# Substitutions in a nanobody against a DUF2188 protein

The target is a DUF2188 domain-containing protein from Acetobacteraceae.

Target sequence: MHTSRPIEVQGRFLGVAVTQPAANRGSSWRFIATDPAVEDLDGFTFPSPEEARRIAGLVMQHGREPAGGAARPTVAP

Starting nanobody, numbered sequentially along the chain: QLQLVESGGGLVQAGGSMRLSCAASRNFGNFFFGWHRQAPGKQRELVAKIFSVGTNEADSVKGRFTISRDNTKNTVYLQMNSLKVEDTAVYYCAAGSFGSRERYWGQGTQVTVSS

The predicted pose of the binder on its target:
């Protein structure tokens, strides 16, 4: 059984957090990014959808600076 | 400028454990970090990445390697357990910031796993 939570910050839909139930591990939430502002967070695992939303919001806010060369990391560190 | 210095590499027997450290030259609140590795003749590959409480370990190391951070020491760690000969590589710490294509790389640290 999978549960998903939409991740929306300030009216902007950023992605979906999906539980990843494991056979013998506690659940964690994988973030599926759907907005370019947070594409670097695609595939990250968070302890809760609330943390995914908080972090996605921080990334969205910092990514709103004018980009002289379209600031978009191509590969997560 | 952010500078990254890796440490902790060396020779270890298969099945053993090792912890790599990546010290950052200044606070890293806005930086996302990763560990990459490159074996001779192979392409560099992402091993694990971390931002705040969010983490992602590559499938090839999931369950064996864990990335973590200590904000008070501006340091990111890679705990490597159940090491295999196939994990032999130069391991690089990398960082980037939001809204930038800039990448910062350490010099790399050699990990050699002997059977």
């Amino acid at each position: 059984m999978h549960t998903s939570r939409p991740i929306e910050v300030q009216g902007r839909f950023l992605g979906v957090a999906v539980t990843q139930p494991a056979a013998n591990r506690g659940s964690s939430w994988r973030f599926i990014a759907t907005d370019p502002a947070v594409e670097d967070l695609d595939g990250f695992t968070f302890p809760s959808p609330e943390e995914a939303r908080r972090i996605a919001g921080l990334v969205m806010q910092h990514g709103r600076e004018p980009a002289g060369g379209a600031a978009r990391p191509t590969v997560a560190p | 400028q952010l500078q990254l210095v890796e440490s902790g590499g060396g020779l270890v027997q298969a099945g053993g454990s090792m912890r790599l450290s990546c010290a950052a030259s200044r606070n890293f609140g806005n930086f996302f970090f990763g560990w990459h590795r490159q074996a001779p003749g192979k392409q560099r590959e992402l091993v694990a990445k971390i931002f705040s409480v969010g983490t992602n370990e590559a499938d090839s190391v999931k369950g064996r390697f864990t990335i973590s951070r200590d904000n008070t020491k501006n340091t990111v760690y890679l705990q490597m357990n159940s090491l295999k000969v196939e994990d032999t590589a130069v391991y690089y710490c990398a960082a980037g910031s939001f809204g930038s294509r800039e990448r910062y790389w350490g010099q790399g640290t050699q990990v050699t796993v002997s059977s």

Nothing here is measured in a laboratory: every structure and every effect on binding is a computed prediction.

## Step 1: F98→Y

Binder F98, in CDR3, rests against target V59 and H62. True or false: F98→Y would boost predicted affinity.

True, predicted affinity goes up, and this variant becomes the parent sequence. The pose shifts, but tyrosine meets the same two residues. Its added polarity may suit the site, though the contacts do not explain the gain.

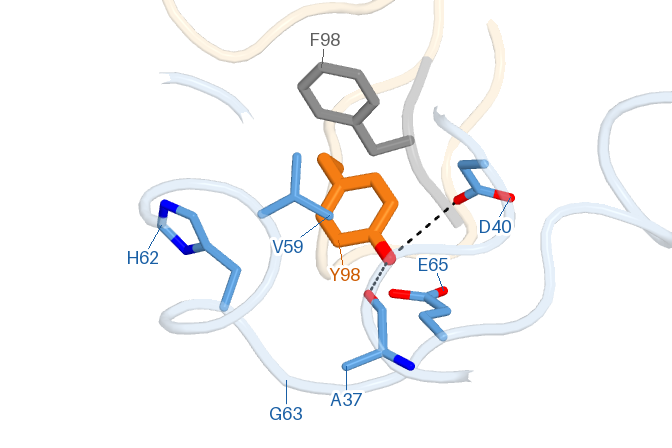
F98→Y, with the old side chain gray, the new one orange, and target residues including D40, V59 and H62 blue. These views use one predicted model apiece and draw its polar contacts as dashes; the text counts only contacts that most of the models share.

## Step 2: R103→Y

Binder R103, in CDR3, has no stable contact with the target. How does R103→Y affect the thermodynamic favourability of binding?

It is predicted to be essentially unaffected, so R103 stays. Tyrosine lies against target P73, V75 and A76, suggesting that extra contact with this terminal stretch is worth little.

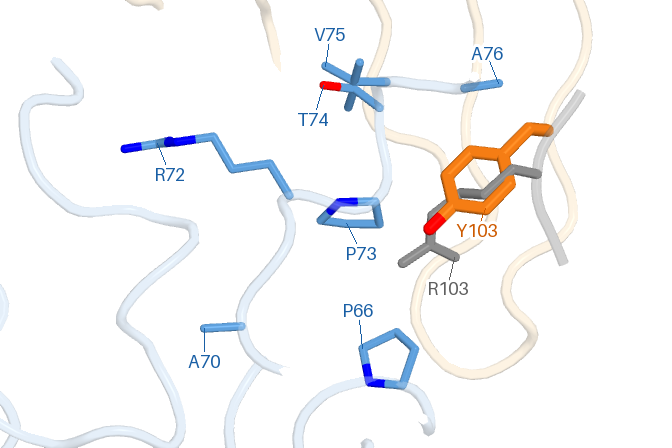
R103→Y with target P73, V75 and A76.

## Step 3: T55→N

Binder T55, in CDR2, shares a backbone-to-backbone hydrogen bond with target T45. Is it correct that T55→N outperforms the parent sequence?

No, it is predicted to underperform badly and is dropped. No reliable pose emerges. Threonine's branched side chain may favor the extended backbone needed to pair with the target's strand, as asparagine's would not.

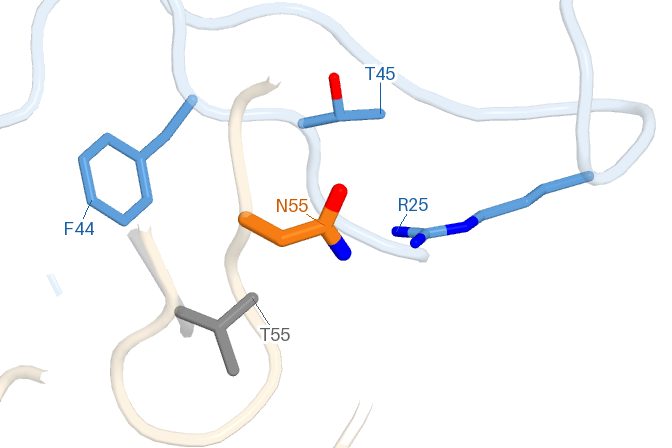
T55→N with target F44 and T45.

## Step 4: G99→E

Binder G99, in CDR3, just grazes target H62. Briefly, what does G99→E mean for binding?

Little predicted effect, so glycine stays. Glutamate settles against target H62, apparently without benefit.

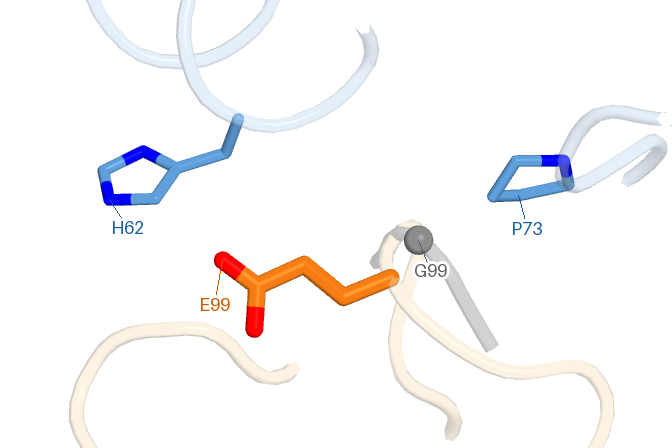
G99→E near target H62 and P73, with the old binder laid onto the new pose.

## Step 5: G54→M

Binder G54, in CDR2, lightly brushes target F44, T45 and F46. What does G54→M do to the interaction?

It greatly loosens the predicted interaction and is discarded. The variant cannot be placed with confidence. Probably the loop runs too close to the target's strand to admit a side chain, or needs glycine's backbone freedom.

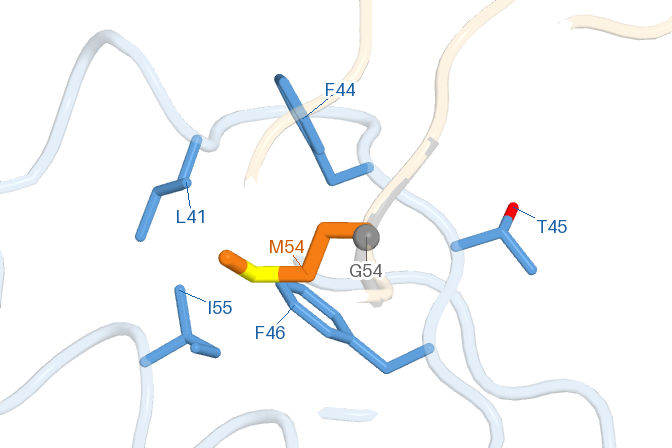
G54→M laid onto the earlier pose, beside target F44, T45 and F46.

## Step 6: F51→I and V53→G

In CDR2, binder F51 contacts target I55 and V59, while binder V53 contacts target P47 and E51. True or false: F51→I with V53→G would boost affinity.

False; predicted affinity falls sharply, and neither is kept. Isoleucine meets target F44 and I55, while glycine only skims T45, F46, P47 and E51. Binder S52 gains a hydrogen bond to target E51, but lost hydrophobic packing probably outweighs it. This step cannot apportion the loss.

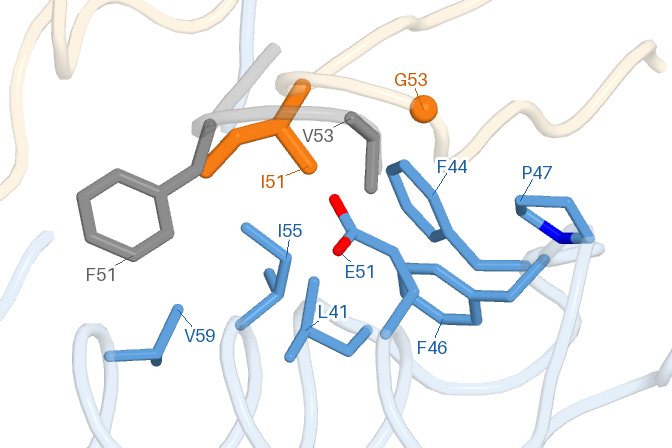
F51→I and V53→G with target F44, P47, E51, I55 and V59.

## Step 7: V53→G and R101→G

Binder V53 sits against target P47 and E51, whereas R101, in CDR3, has no lasting partner. How do V53→G and R101→G together affect the favourability of binding?

It drops steeply in the prediction, so the parent sequence stands. The pose shifts, binder G53 makes only faint contact, and G101 remains unengaged. Losing valine's packing is a plausible cause, though a more flexible CDR3 could contribute.

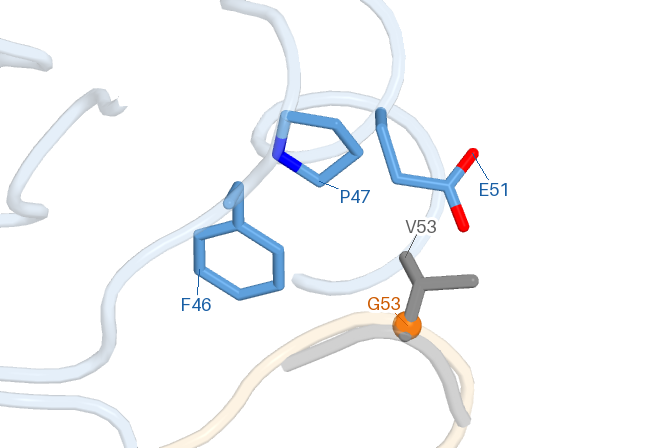
V53→G with target F46, P47 and E51.

## Step 8: G54→D

Binder G54 skims the target strand from F44 to F46. Does G54→D outperform the parent sequence?

No, its predicted binding is far poorer, and glycine stays. There is no trustworthy pose. Since charged aspartate and nonpolar methionine both fail, space or backbone shape probably matters more than polarity.

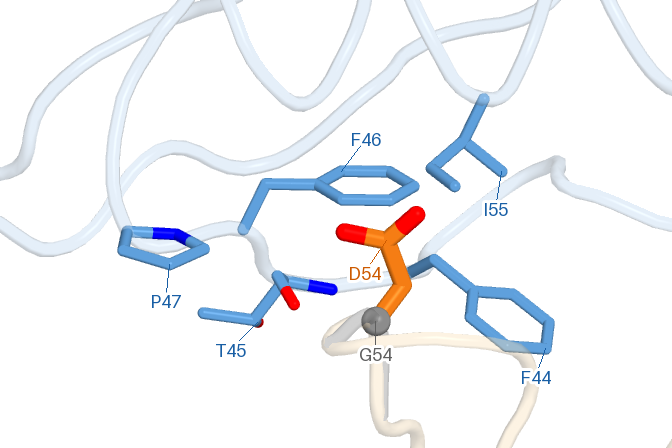
G54→D laid onto the earlier pose, beside target F44, T45 and F46.

## Step 9: V53→W

Binder V53 nestles against target P47 and E51. In brief, how does V53→W affect binding?

It severely impairs predicted binding and is rejected. The pose is uncertain, but the indole may be too bulky for this spot between the target's loop and helix.

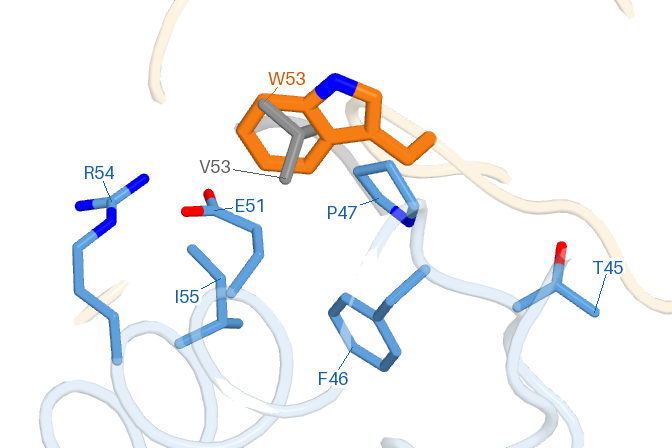
V53→W with target F46, P47, E51 and I55.

## Step 10: F32→V and Y98→W

Binder F32, in CDR1, now covers target D40, L41 and F44, and binder Y98 meets V59 and H62. What do F32→V and Y98→W do to the interaction?

Nothing notable; the predicted interaction holds, and the parent sequence stays. In a shifted pose, valine merely grazes target P77, while tryptophan contacts D40, L41 and V59. The larger ring may compensate by covering surface that phenylalanine vacates.

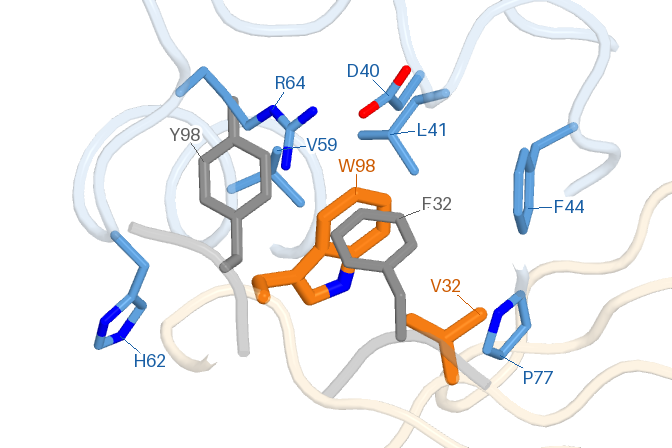
F32→V and Y98→W with target D40, L41, F44, V59 and P77.

## Step 11: S52→R and G54→D

In CDR2, binder S52 touches target I55, and binder G54 brushes target F44 to F46. True or false: S52→R with G54→D would raise affinity.

False; predicted affinity plunges, and both are dropped. No dependable pose is found. G54→D alone is already very damaging, so this says little about arginine.

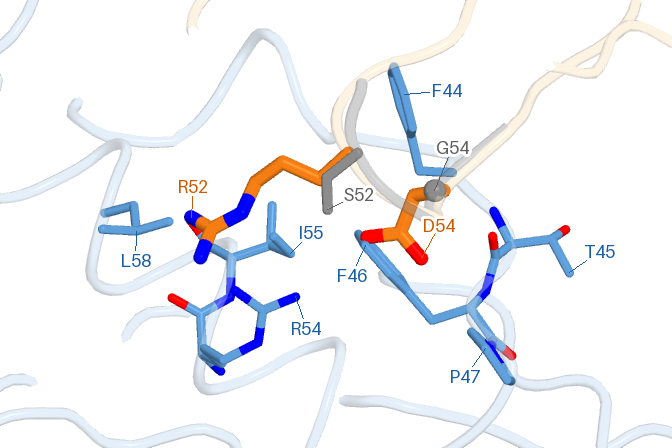
S52→R and G54→D laid onto the earlier pose, near target F44, F46, R54 and I55.

## Step 12: G99→K

Binder G99 hardly reaches target H62. How does G99→K affect the favourability of binding?

It stays about level in the prediction, so lysine is not adopted. Lysine leans on target H62, binder F51 and Y98 reach target L58, and binder H36 hydrogen-bonds to the backbone of target P77. These additions bring no evident gain, and the similar result with glutamate suggests that charge matters little here.

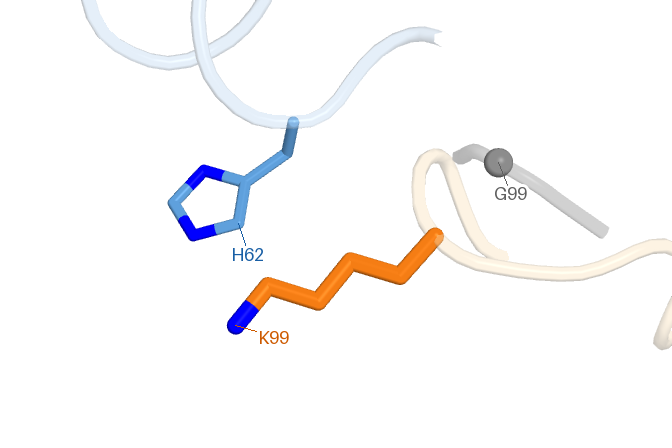
G99→K beside target H62, with the old binder laid onto the new pose.

## Step 13: V53→Y

Binder V53 contacts target P47 and E51. Is it correct that V53→Y outperforms the parent sequence?

No, it falls far short in predicted binding, and valine stays. As with tryptophan, the pose is unresolved, strengthening the inference that large aromatic rings do not fit.

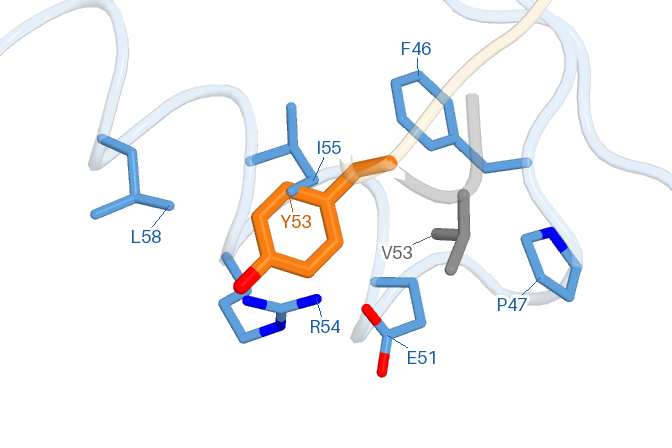
V53→Y laid onto the earlier pose, near target P47, E51 and I55.

## Step 14: Y98→N

Binder Y98 lies against target V59 and H62. Briefly, what does Y98→N mean for binding?

It improves predicted binding and enters the parent sequence. The pose shifts, and although asparagine only grazes target D40, the backbone of binder G99 now hydrogen-bonds to that aspartate. A smaller, polar residue may let CDR3 settle where its backbone can do the work.

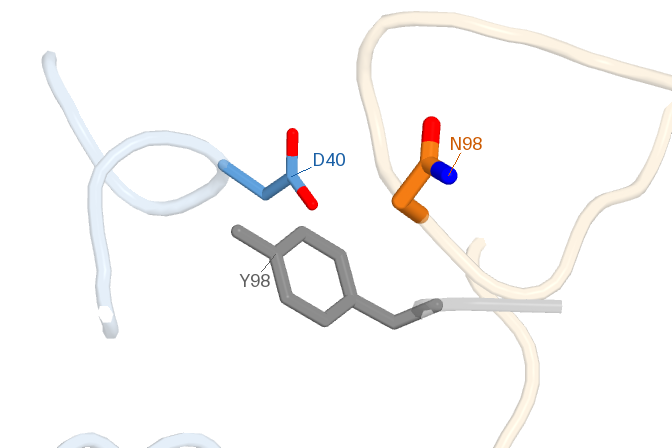
Y98→N beside target D40, with the old binder laid onto the new pose.

## Step 15: F51→I

Binder F51 presses on I55 and V59 of the target's helix. What does F51→I alone do to the interaction?

It loosens the predicted interaction and is not kept. Isoleucine contacts target F44 and I55 but misses V59. Binder F32 picks up V59, and binder S52 hydrogen-bonds to target R54, yet these seem unable to replace the broad aromatic ring.

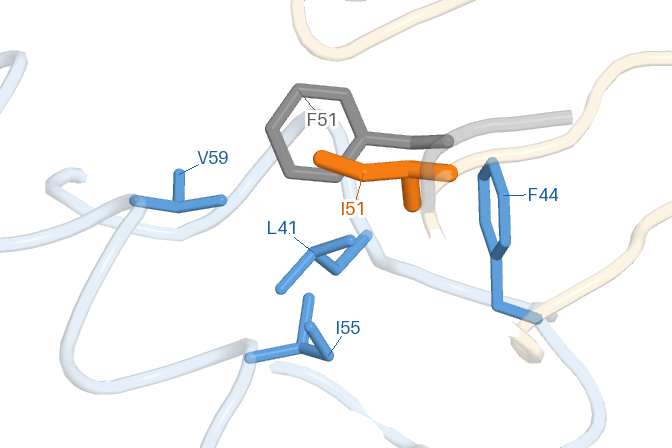
F51→I with target L41, F44, I55 and V59.

## Step 16: F51→I and R103→Y

Binder F51 meets target I55 and V59, while binder R103 has no consistent partner. True or false: F51→I with R103→Y would boost affinity.

False; predicted affinity drops greatly, and the pair is discarded. Without a reliable pose, contacts cannot explain why it fares worse than F51→I alone, when R103→Y is neutral in an earlier parent sequence.

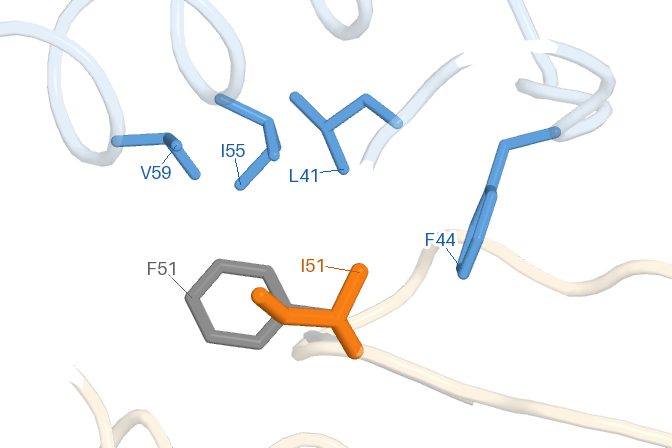
F51→I laid onto the earlier pose, near target F44, I55 and V59.

## Step 17: V53→G

Binder V53 rests on target P47 and E51. How does V53→G alone affect the favourability of binding?

It goes down in the prediction, so valine remains. The pose shifts, leaving faint contact with target T45, F46, P47 and E51. Valine seems to fill a space that glycine leaves empty and aromatics overfill. The larger losses in steps 6 and 7 involve both a second substitution and a different parent sequence.

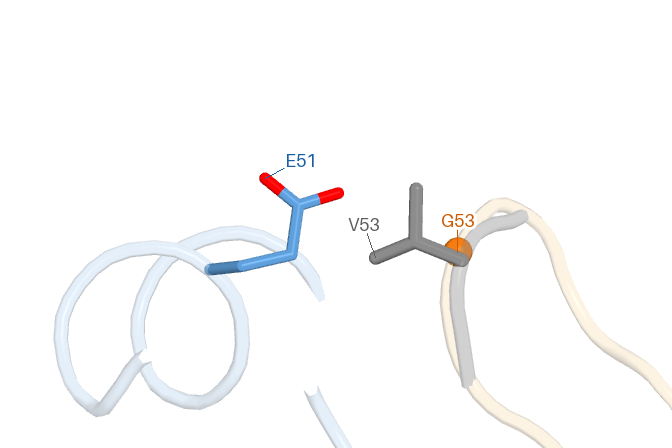
V53→G beside target E51, with the old binder laid onto the new pose.

## Step 18: F33→V and S52→L

Binder F33, in CDR1, makes no persistent target contact, and binder S52 touches target I55. Does F33→V with S52→L outperform the parent sequence?

Yes, it is predicted to bind better, and both are carried forward. Valine stays unengaged, while leucine lies on target I55. Leucine is plausibly a better hydrophobic partner than serine, but F33→V could act indirectly, so neither earns sole credit.

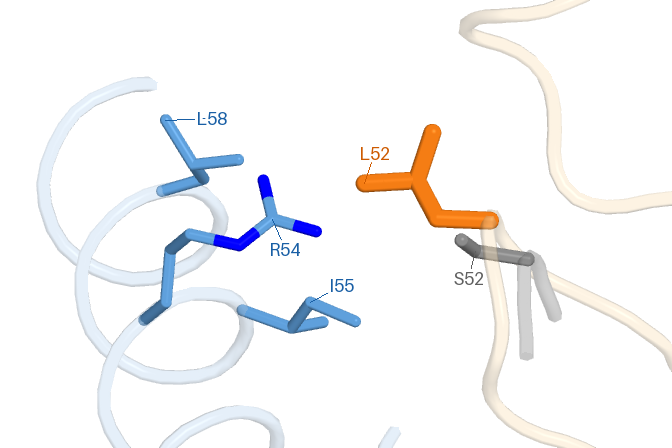
S52→L with target R54, I55 and L58.

## Step 19: G29→Y

Binder G29, in CDR1, has no regular contact with the target. What does G29→Y do to the interaction?

Nothing notable; the predicted interaction holds, and glycine stays. Tyrosine finds no partner either, probably because this position lies outside the interface.

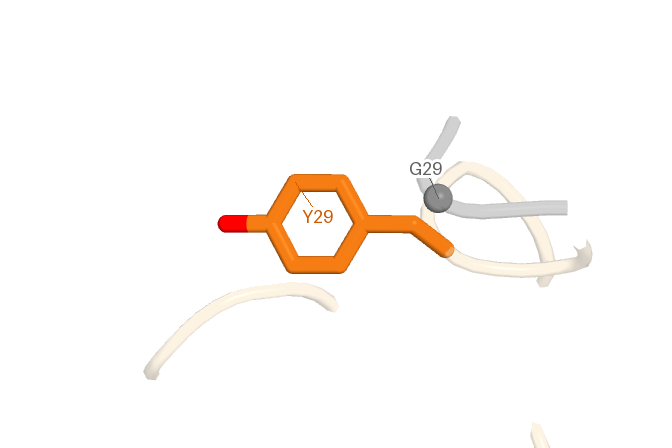
G29→Y, with no target residue close enough to draw.

## What this target wants

The best design carries F33→V, S52→L and F98→N, and is predicted to bind far better than the start, with a confidently modelled interface.

Final sequence: QLQLVESGGGLVQAGGSMRLSCAASRNFGNFFVGWHRQAPGKQRELVAKIFLVGTNEADSVKGRFTISRDNTKNTVYLQMNSLKVEDTAVYYCAAGSNGSRERYWGQGTQVTVSS

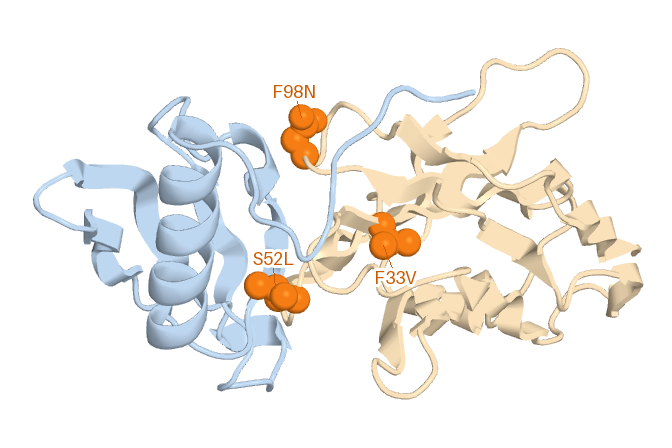
The final complex, with the target pale blue, the binder pale orange and the changed side chains as orange spheres.

The predictions favor a closely fitted, largely hydrophobic CDR2. They prefer aromatic binder F51 against target F44, I55 and V59, and compact binder V53 against target P47 and E51. Binder L52, tested only alongside V33, offers target I55 a nonpolar partner. Glycine is favored at binder position 54 and threonine at 55, whose backbone pairs with target T45.

Around this core, binder F32 covers target D40, L41 and F44, and the untested binder K49 and N56 also meet F44. In CDR3, the predictions favor small, polar N98, with the backbones of binder G99 and S100 hydrogen-bonding to target D40.

They disfavor isoleucine at binder position 51, glycine or large aromatics at 53, side chains at 54 and asparagine at 55. Extra side-chain contacts from binder positions 99 and 103 bring no predicted gain.